Recognition of a pigeon pea ribonuclease H family protein by a helical minibinder

The target is a ribonuclease H protein of the At1g65750 family from pigeon pea, Cajanus cajan, and the sequence used may represent a single domain.

Target sequence: MRTPLFSSDHWKRPPERFIKLNGDGAVTKDGYGSCGGVVRDSEGRFIIAFSKNLGRCSIIQSELWALLLGLRLIQNHHLGGQISIESDSKEAVKLIEEGCNRGHPCYDLVKSINDLTLHFSFFSYSHIAREANLVADKLARLRSRLEENMKIFHSPPNFILSLLAADNAVLS

The site combines a strand, neighboring helices and a loop near the N terminus. It is approached by a helical minibinder of 74 residues, in which all substitutions are made.

Starting binder: ERRLERLRRAVEEILAGFSPEEQRLLEEYVRERGASLALVDALRNHFADAEEFARFIRTALRQMLRAIEAARER

Here is the predicted structure of the unmutated complex.
């Protein structure tokens, strides 16, 4: 069987003047979720990253939490107003783009994401391949000790350095 | 300059595909948030061709409209 082509099969640098948020979620077989994300500039330089334990949640909730927390981090640290937002969850992107009714389990998360994006001068969402989202995946799976709600990295931690370098090695 | 005028026309053509009410909402948003032709120029330089650029802008504008509409819920 041929491997299907994705619109983005490797991580691509955002346009000049943009920053890019990559987010990802994870849930253990026991139902405990976590998420993480990374923000990089148009030259592929690391700006900030995070990881957060979420407690019990669904996989789709963990994916949406990653995007919400990443956008909050960008806003709270005044990192930029032009944002490219990437997720390897087709469902998460669809929910944000199309909305959902008040009865949907993700209604509040989706509404919070949409409300927050209106604070930026420009934004776009894209679904990407999992192979293009490996830094965010590694951060989502970190699962720090329970005494820490959210871990913020103002410089790249050692465990993502090789993944950051791999993303930057794909030119053009 | 002529490059900026071509960019302005390209954006105007993309906006023409939206309803008059949608155009008004998007123009108000852009005015309030300060998006500029310099940003549009950076985006044009990023994409290989004009069709890819236009699709990106159209998609982003639709996503902005969805966020604006969601914020107007009671």
């Amino acid at each position: 069987m041929r491997t299907p082509l994705f619109s983005s099969d490797h991580w691509k640098r955002p346009p000049e003047r943009f920053i890019k948020l990559n987010g990802d979620g994870a849930v253990t077989k026991d139902g405990y979720g976590s998420c993480g994300g990374v923000v990089r500039d148009s030259e592929g330089r690391f700006i900030i990253a995070f990881s957060k334990n979420l407690g019990r949640c669904s996989i789709i909730q963990s994916e949406l939490w990653a995007l919400l927390l990443g956008l909050r981090l960008i806003q709270n640290h005044h990192l930029g107003g032009q944002i490219s937002i990437e997720s390897d969850s087709k469902e998460a992107v669809k929910l944000i783009e199309e909305g959902c009714n008040r009865g949907h389990p993700c209604y509040d998360l989706v509404k919070s994401i949409n409300d927050l994006t209106l604070h930026f001068s420009f934004f776009s969402y894209s679904h990407i391949a999992r192979e293009a989202n490996l830094v965010a995946d590694k951060l989502a799976r970190l699962r720090s000790r329970l005494e820490e709600n959210m871990k913020i990295f103002h410089s790249p931690p050692n465990f993502i350095l090789s993944l950051l370098a791999a993303d930057n090695a794909v030119l053009s | 300059e002529r490059r900026l005028e071509r960019l302005r026309r390209a954006v105007e053509e993309i906006l023409a595909g939206f309803s008059p009410e949608e155009q008004r909402l998007l123009e108000e948003y852009v005015r309030e948030r300060g998006a500029s032709l310099a940003l549009v120029d950076a985006l044009r330089n990023h994409f290989a061709d004009a069709e890819e650029f236009a699709r990106f802008i159209r998609t982003a504008l639709r996503q902005m409209l969805r966020a604006i509409e969601a914020a107007r819920e009671r």

Every structure and outcome described here comes from computation, not from measurement.

The first variant, A60Y, replaces an alanine in binder helix 4 that rests against F122 on the target strand. Predicted binding is greatly reduced, and the binder can no longer be placed reliably. There is probably too little room here for an aromatic ring.

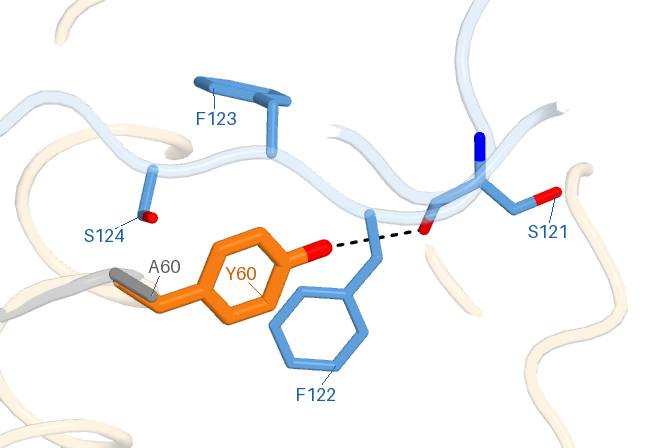
A60Y beside target S121 to S124, with the old side chain gray, the new one orange and target residues blue. Throughout, dashed lines are the polar contacts of just the one model drawn; only those that persist from model to model count as bonds in the text.

L43I alters a leucine in helix 3 that touches target P15, F18 and F122. This variant is expected to be a stronger binder and becomes the best design so far. Isoleucine keeps both phenylalanines and leaves the proline, while binder Q63 gains contact with target S124. Branching nearer the backbone may fit the aromatic pair better.

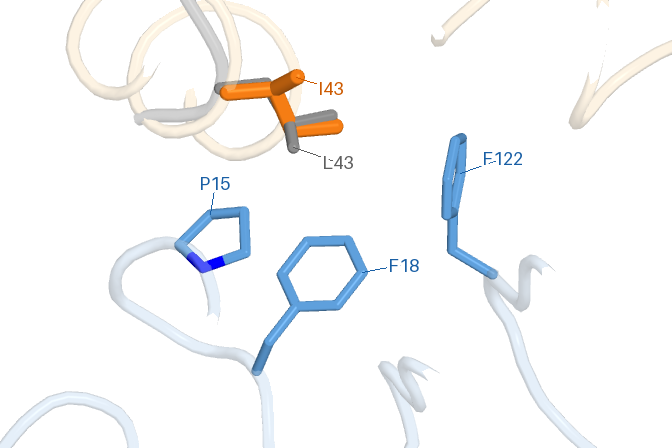
L43I with target P15, F18 and F122.

H46Y changes a helix 3 histidine lying against target P14 and P15. Predicted binding is essentially unchanged, and histidine stays. Tyrosine retains the prolines and hydrogen bonds to the backbone of target R13, but binder Q63 loses target S124. An added hydrogen bond need not bring a net benefit.

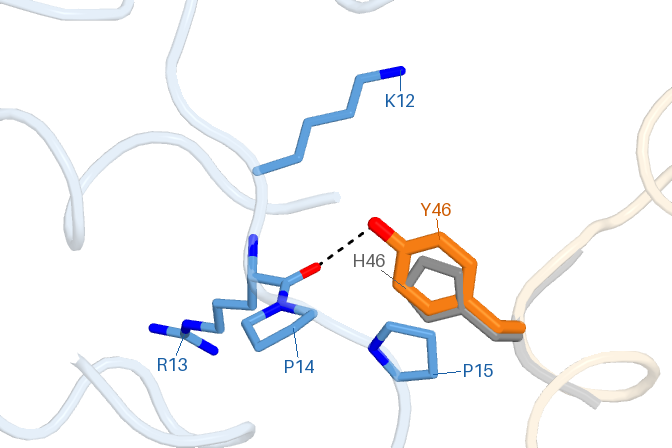
H46Y with target K12, R13, P14 and P15.

The next variant pairs R55A with R74Q. Binder R55 has no lasting target contact, whereas the terminal R74 forms a backbone hydrogen bond with target R102. Predicted binding stays about level, and neither substitution is kept. A55 remains free, Q74 only grazes target K111, and binder A42 picks up target R17. Neither arginine appears essential.

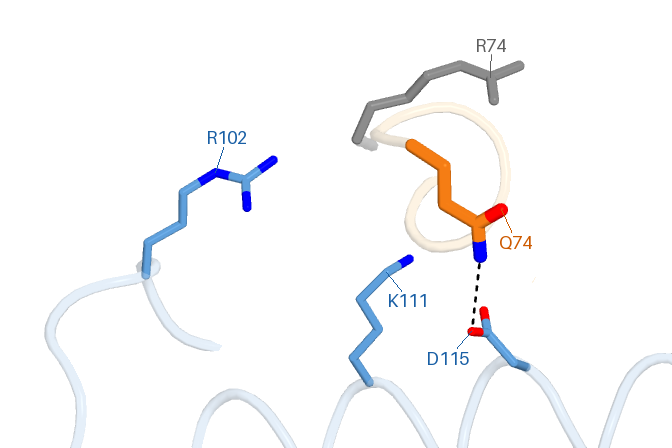
R74Q with target R102, K111 and D115.

A60R returns to the alanine facing target F122. It is predicted to destabilize the complex severely, leaving no dependable binding arrangement. Arginine and tyrosine differ in chemistry but share bulk, so limited space is the simplest explanation for both results.

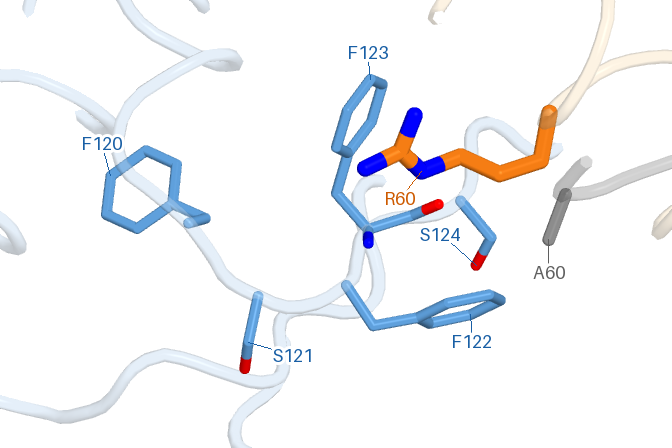
A60R with target F120 to S124.

In L39F, the residue replaced is a helix 3 leucine touching target R17, F18, Q82 and F122. The variant is predicted to bind more weakly. Phenylalanine keeps these partners except R17, and binder R74 meets target K111. A flat ring may fill this recess less well than a branched chain.

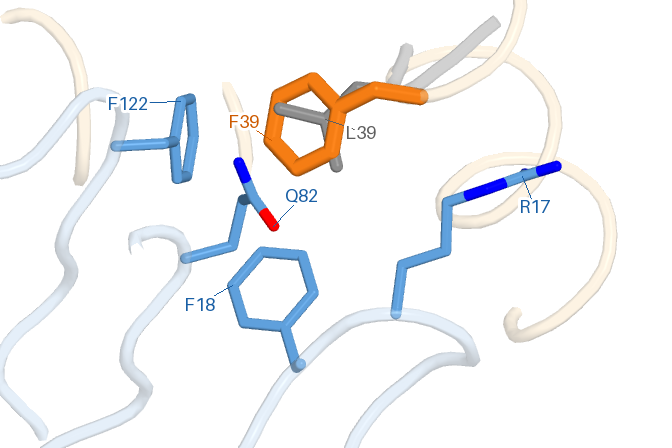
L39F with target R17, F18, Q82 and F122.

R55Y and Q63Y are made together. Binder R55 is unengaged, while Q63, in helix 4, hydrogen bonds to target E97 and the Y125 backbone and touches S124. The result is a predicted loss. Y55 reaches target M1, and Y63 lies against target I96, E97, F123 and Y125 without the glutamine's hydrogen bonds. Their loss is a plausible cause, although the two substitutions cannot be separated.

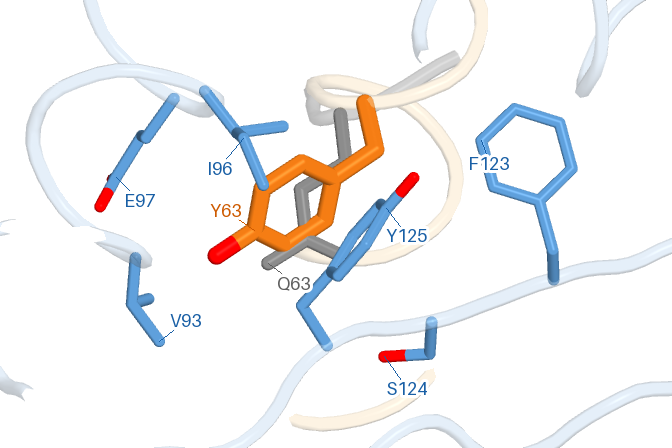
Q63Y with target V93, I96, E97 and F123 to Y125.

V30A, at a helix 2 position with no persistent target contact, is combined with A67P, at a helix 4 alanine touching target N114 and L118. Predicted binding is improved, and both join L43I in the best design so far. P67 adds target F123 to its neighbors, and binder Y29 gains a hydrogen bond to the target L118 backbone, though binder Q63 and R66 each shed some contact. Proline usually disturbs a helix, but near the helix end its compact ring may be accommodated. A30 stays away from the target yet could adjust the binder's own packing, so the credit belongs to the pair.

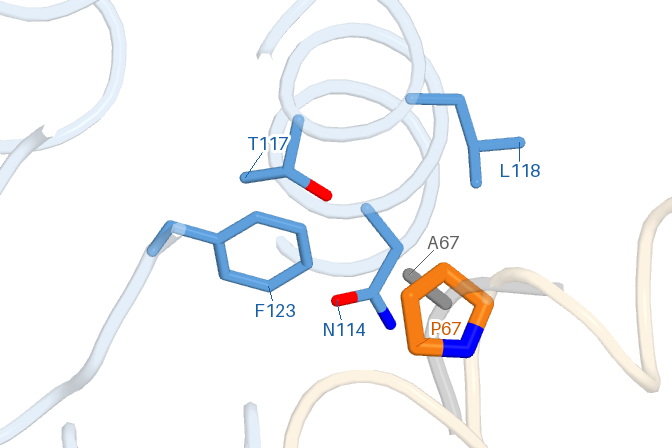
A67P with target N114, T117, L118 and F123.

F56Y adds a hydroxyl to a helix 4 ring that contacts target F122 and S124. A large predicted loss follows. Tyrosine keeps only S124, and binder Y29 and R33 lose interactions with target L118 and H119, respectively. The polar group may be hard to bury, displacing the ring from F122.

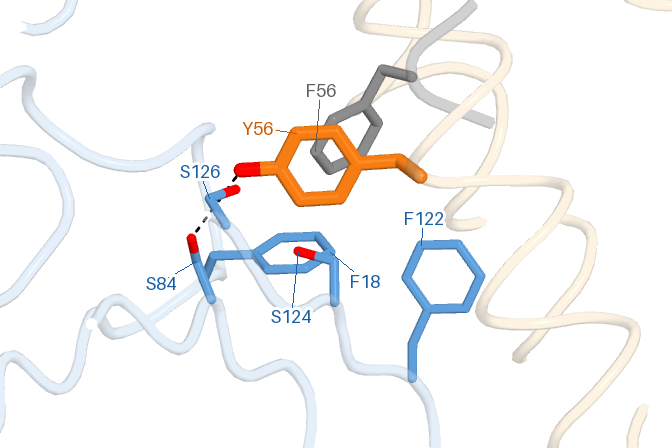
F56Y with target F18, S84, F122, S124 and S126.

Q63K and P67Q replace the glutamine bonded to target E97 and Y125 and the proline against target N114, L118 and F123. This variant is expected to be a far weaker binder, and its position on the target is uncertain. Lysine cannot accept hydrogen bonds as an amide does, and glutamine brings polarity to a largely nonpolar patch. Either could be responsible.

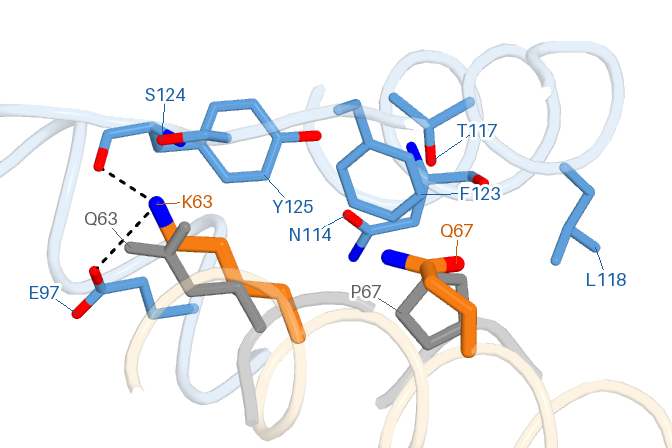
Q63K and P67Q with target E97, N114, T117, L118 and F123 to Y125.

M64A shortens a helix 4 methionine that spans target F122 and F123. Predicted binding is sharply reduced. Alanine touches only F123, binder Y29 loses its hydrogen bonds to target T117 and L118, and binder R33 leaves target H119. Removing the long side chain probably opens a cavity and loosens the neighboring helix.

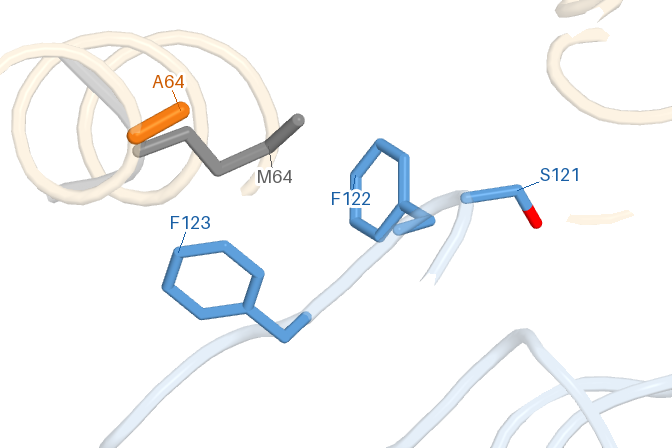
M64A with target S121, F122 and F123.

Another variant combines R33K and A42G. Binder R33, in helix 2, hydrogen bonds to the target L118 backbone and lies along H119 to S121, while A42, in helix 3, touches target E16 and R17. Predicted binding hardly moves, and the pair is not adopted. Lysine preserves the hydrogen bond and the S121 contact, and glycine merely brushes the target loop. Binder Y29 loses its bond to target T117, but retaining a donor at position 33 may help the interface cope.

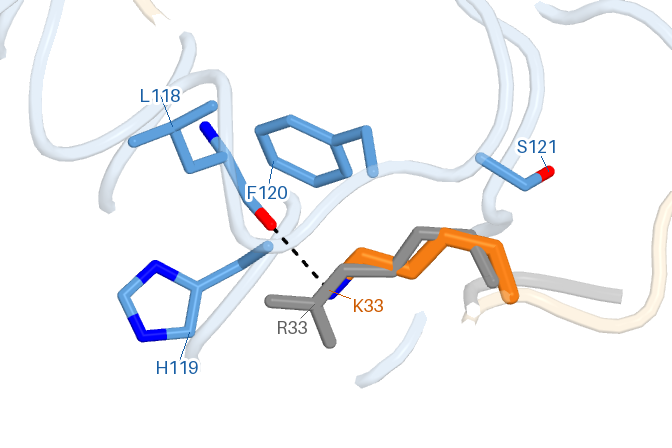
R33K with target L118 to S121.

R66G removes a helix 4 arginine that lies against target E98 and hydrogen bonds to its backbone. The substitution is predicted to destabilize the complex. Glycine makes no lasting contact, and binder P67 loses target F123. Both the missing positive charge near an acidic patch and a more flexible helix could contribute.

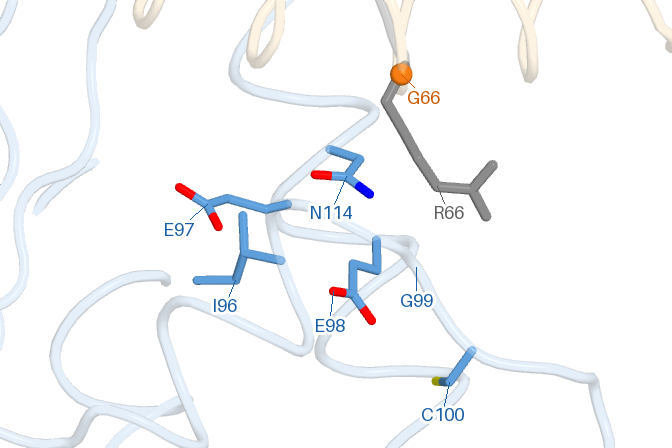
R66G with target I96 to C100 and N114.

Y29I is paired with P67W. Binder Y29, in helix 2, hydrogen bonds to the backbone of target T117, L118 and F120, and P67 sits against target N114, L118 and F123. The variant is predicted to bind much more weakly, with no trustworthy model of the complex. Isoleucine lacks the hydroxyl and tryptophan may be too large, but their separate effects are unknown.

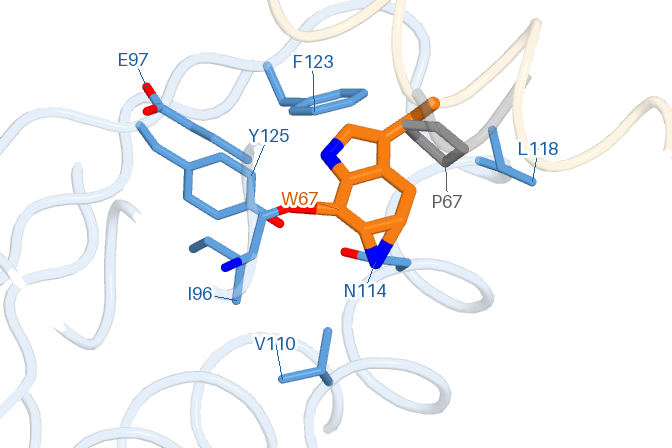
P67W with target I96, E97, V110, N114, L118, F123 and Y125.

A42V and R66K change the alanine beside target E16 and R17 and the arginine at target E98. Predicted binding is greatly reduced. Valine keeps the same neighbors and lysine bonds to the target E97 backbone, but the binder shifts and its Y29 loses hold of target T117 and L118. Crowding by valine or the altered hydrogen bond might drive the movement.

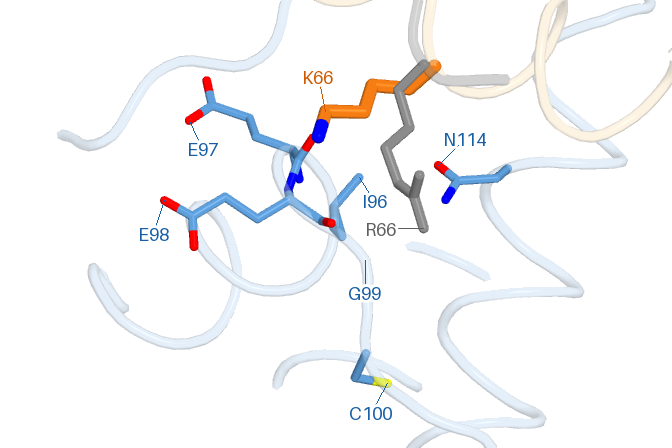
R66K with target I96 to C100 and N114.

R33L and L39M replace the arginine bonded to the target L118 backbone and the leucine among target R17, F18, Q82 and F122. Together they are expected to give a weaker binder. L33 retains only target S121, with no hydrogen bond, and M39 loses target R17, as phenylalanine did. Binder Y29 and P67 also give up interactions, so the cost may be shared.

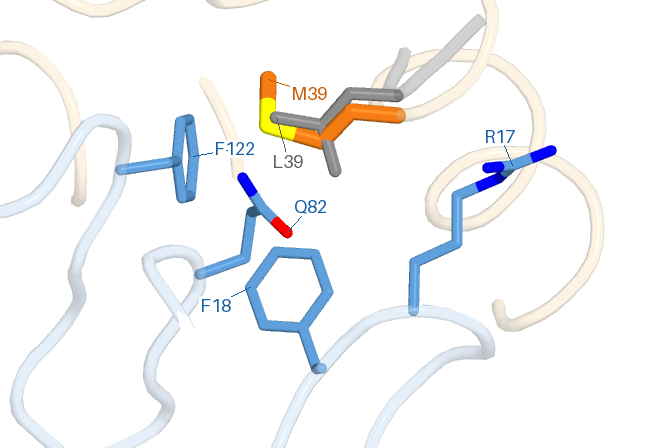
L39M with target R17, F18, Q82 and F122.

A42S places a hydroxyl on the alanine next to target E16 and R17. Predicted binding is about the same, so alanine remains. Serine hydrogen bonds to R17, and binder H46 bonds to the target R13 backbone. Such bonds may do little more than replace those made with water.

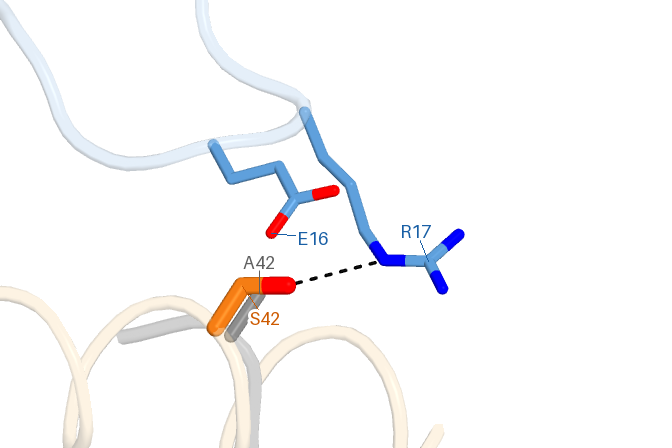
A42S with target E16 and R17.

The best design overall carries V30A, L43I and A67P, and is predicted to bind far more tightly than the starting design, with a confidently modelled interface.

Final binder: ERRLERLRRAVEEILAGFSPEEQRLLEEYARERGASLALVDAIRNHFADAEEFARFIRTALRQMLRPIEAARER

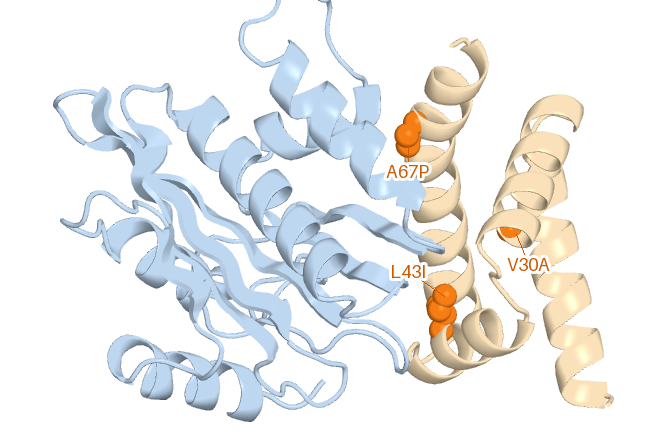
The final complex, with the target pale blue, the binder pale orange and side chains that differ from the start as orange spheres.

The predictions favor a closely fitted nonpolar surface over target F18, F122 and F123. On the binder, that means leucine at 39, isoleucine at 43, phenylalanine at 56, a small residue at 60 and methionine at 64. Proline at 67 is favored in company with alanine at 30. Bulk at 60, a ring at 39, a hydroxyl on the ring at 56 and truncation at 64 are best avoided.

Around this core, the models favor hydrogen bonds to the target backbone: binder Y29 and a donor such as R33 at target T117 to F120, binder Q63 at target Y125 and the E97 side chain, and binder R66 at target E98. Much of this evidence comes from paired substitutions and is less certain. Binder positions 42, 46, 55 and 74 tolerate some change, but extra hydrogen bonds to the target's N-terminal loop bring no predicted gain.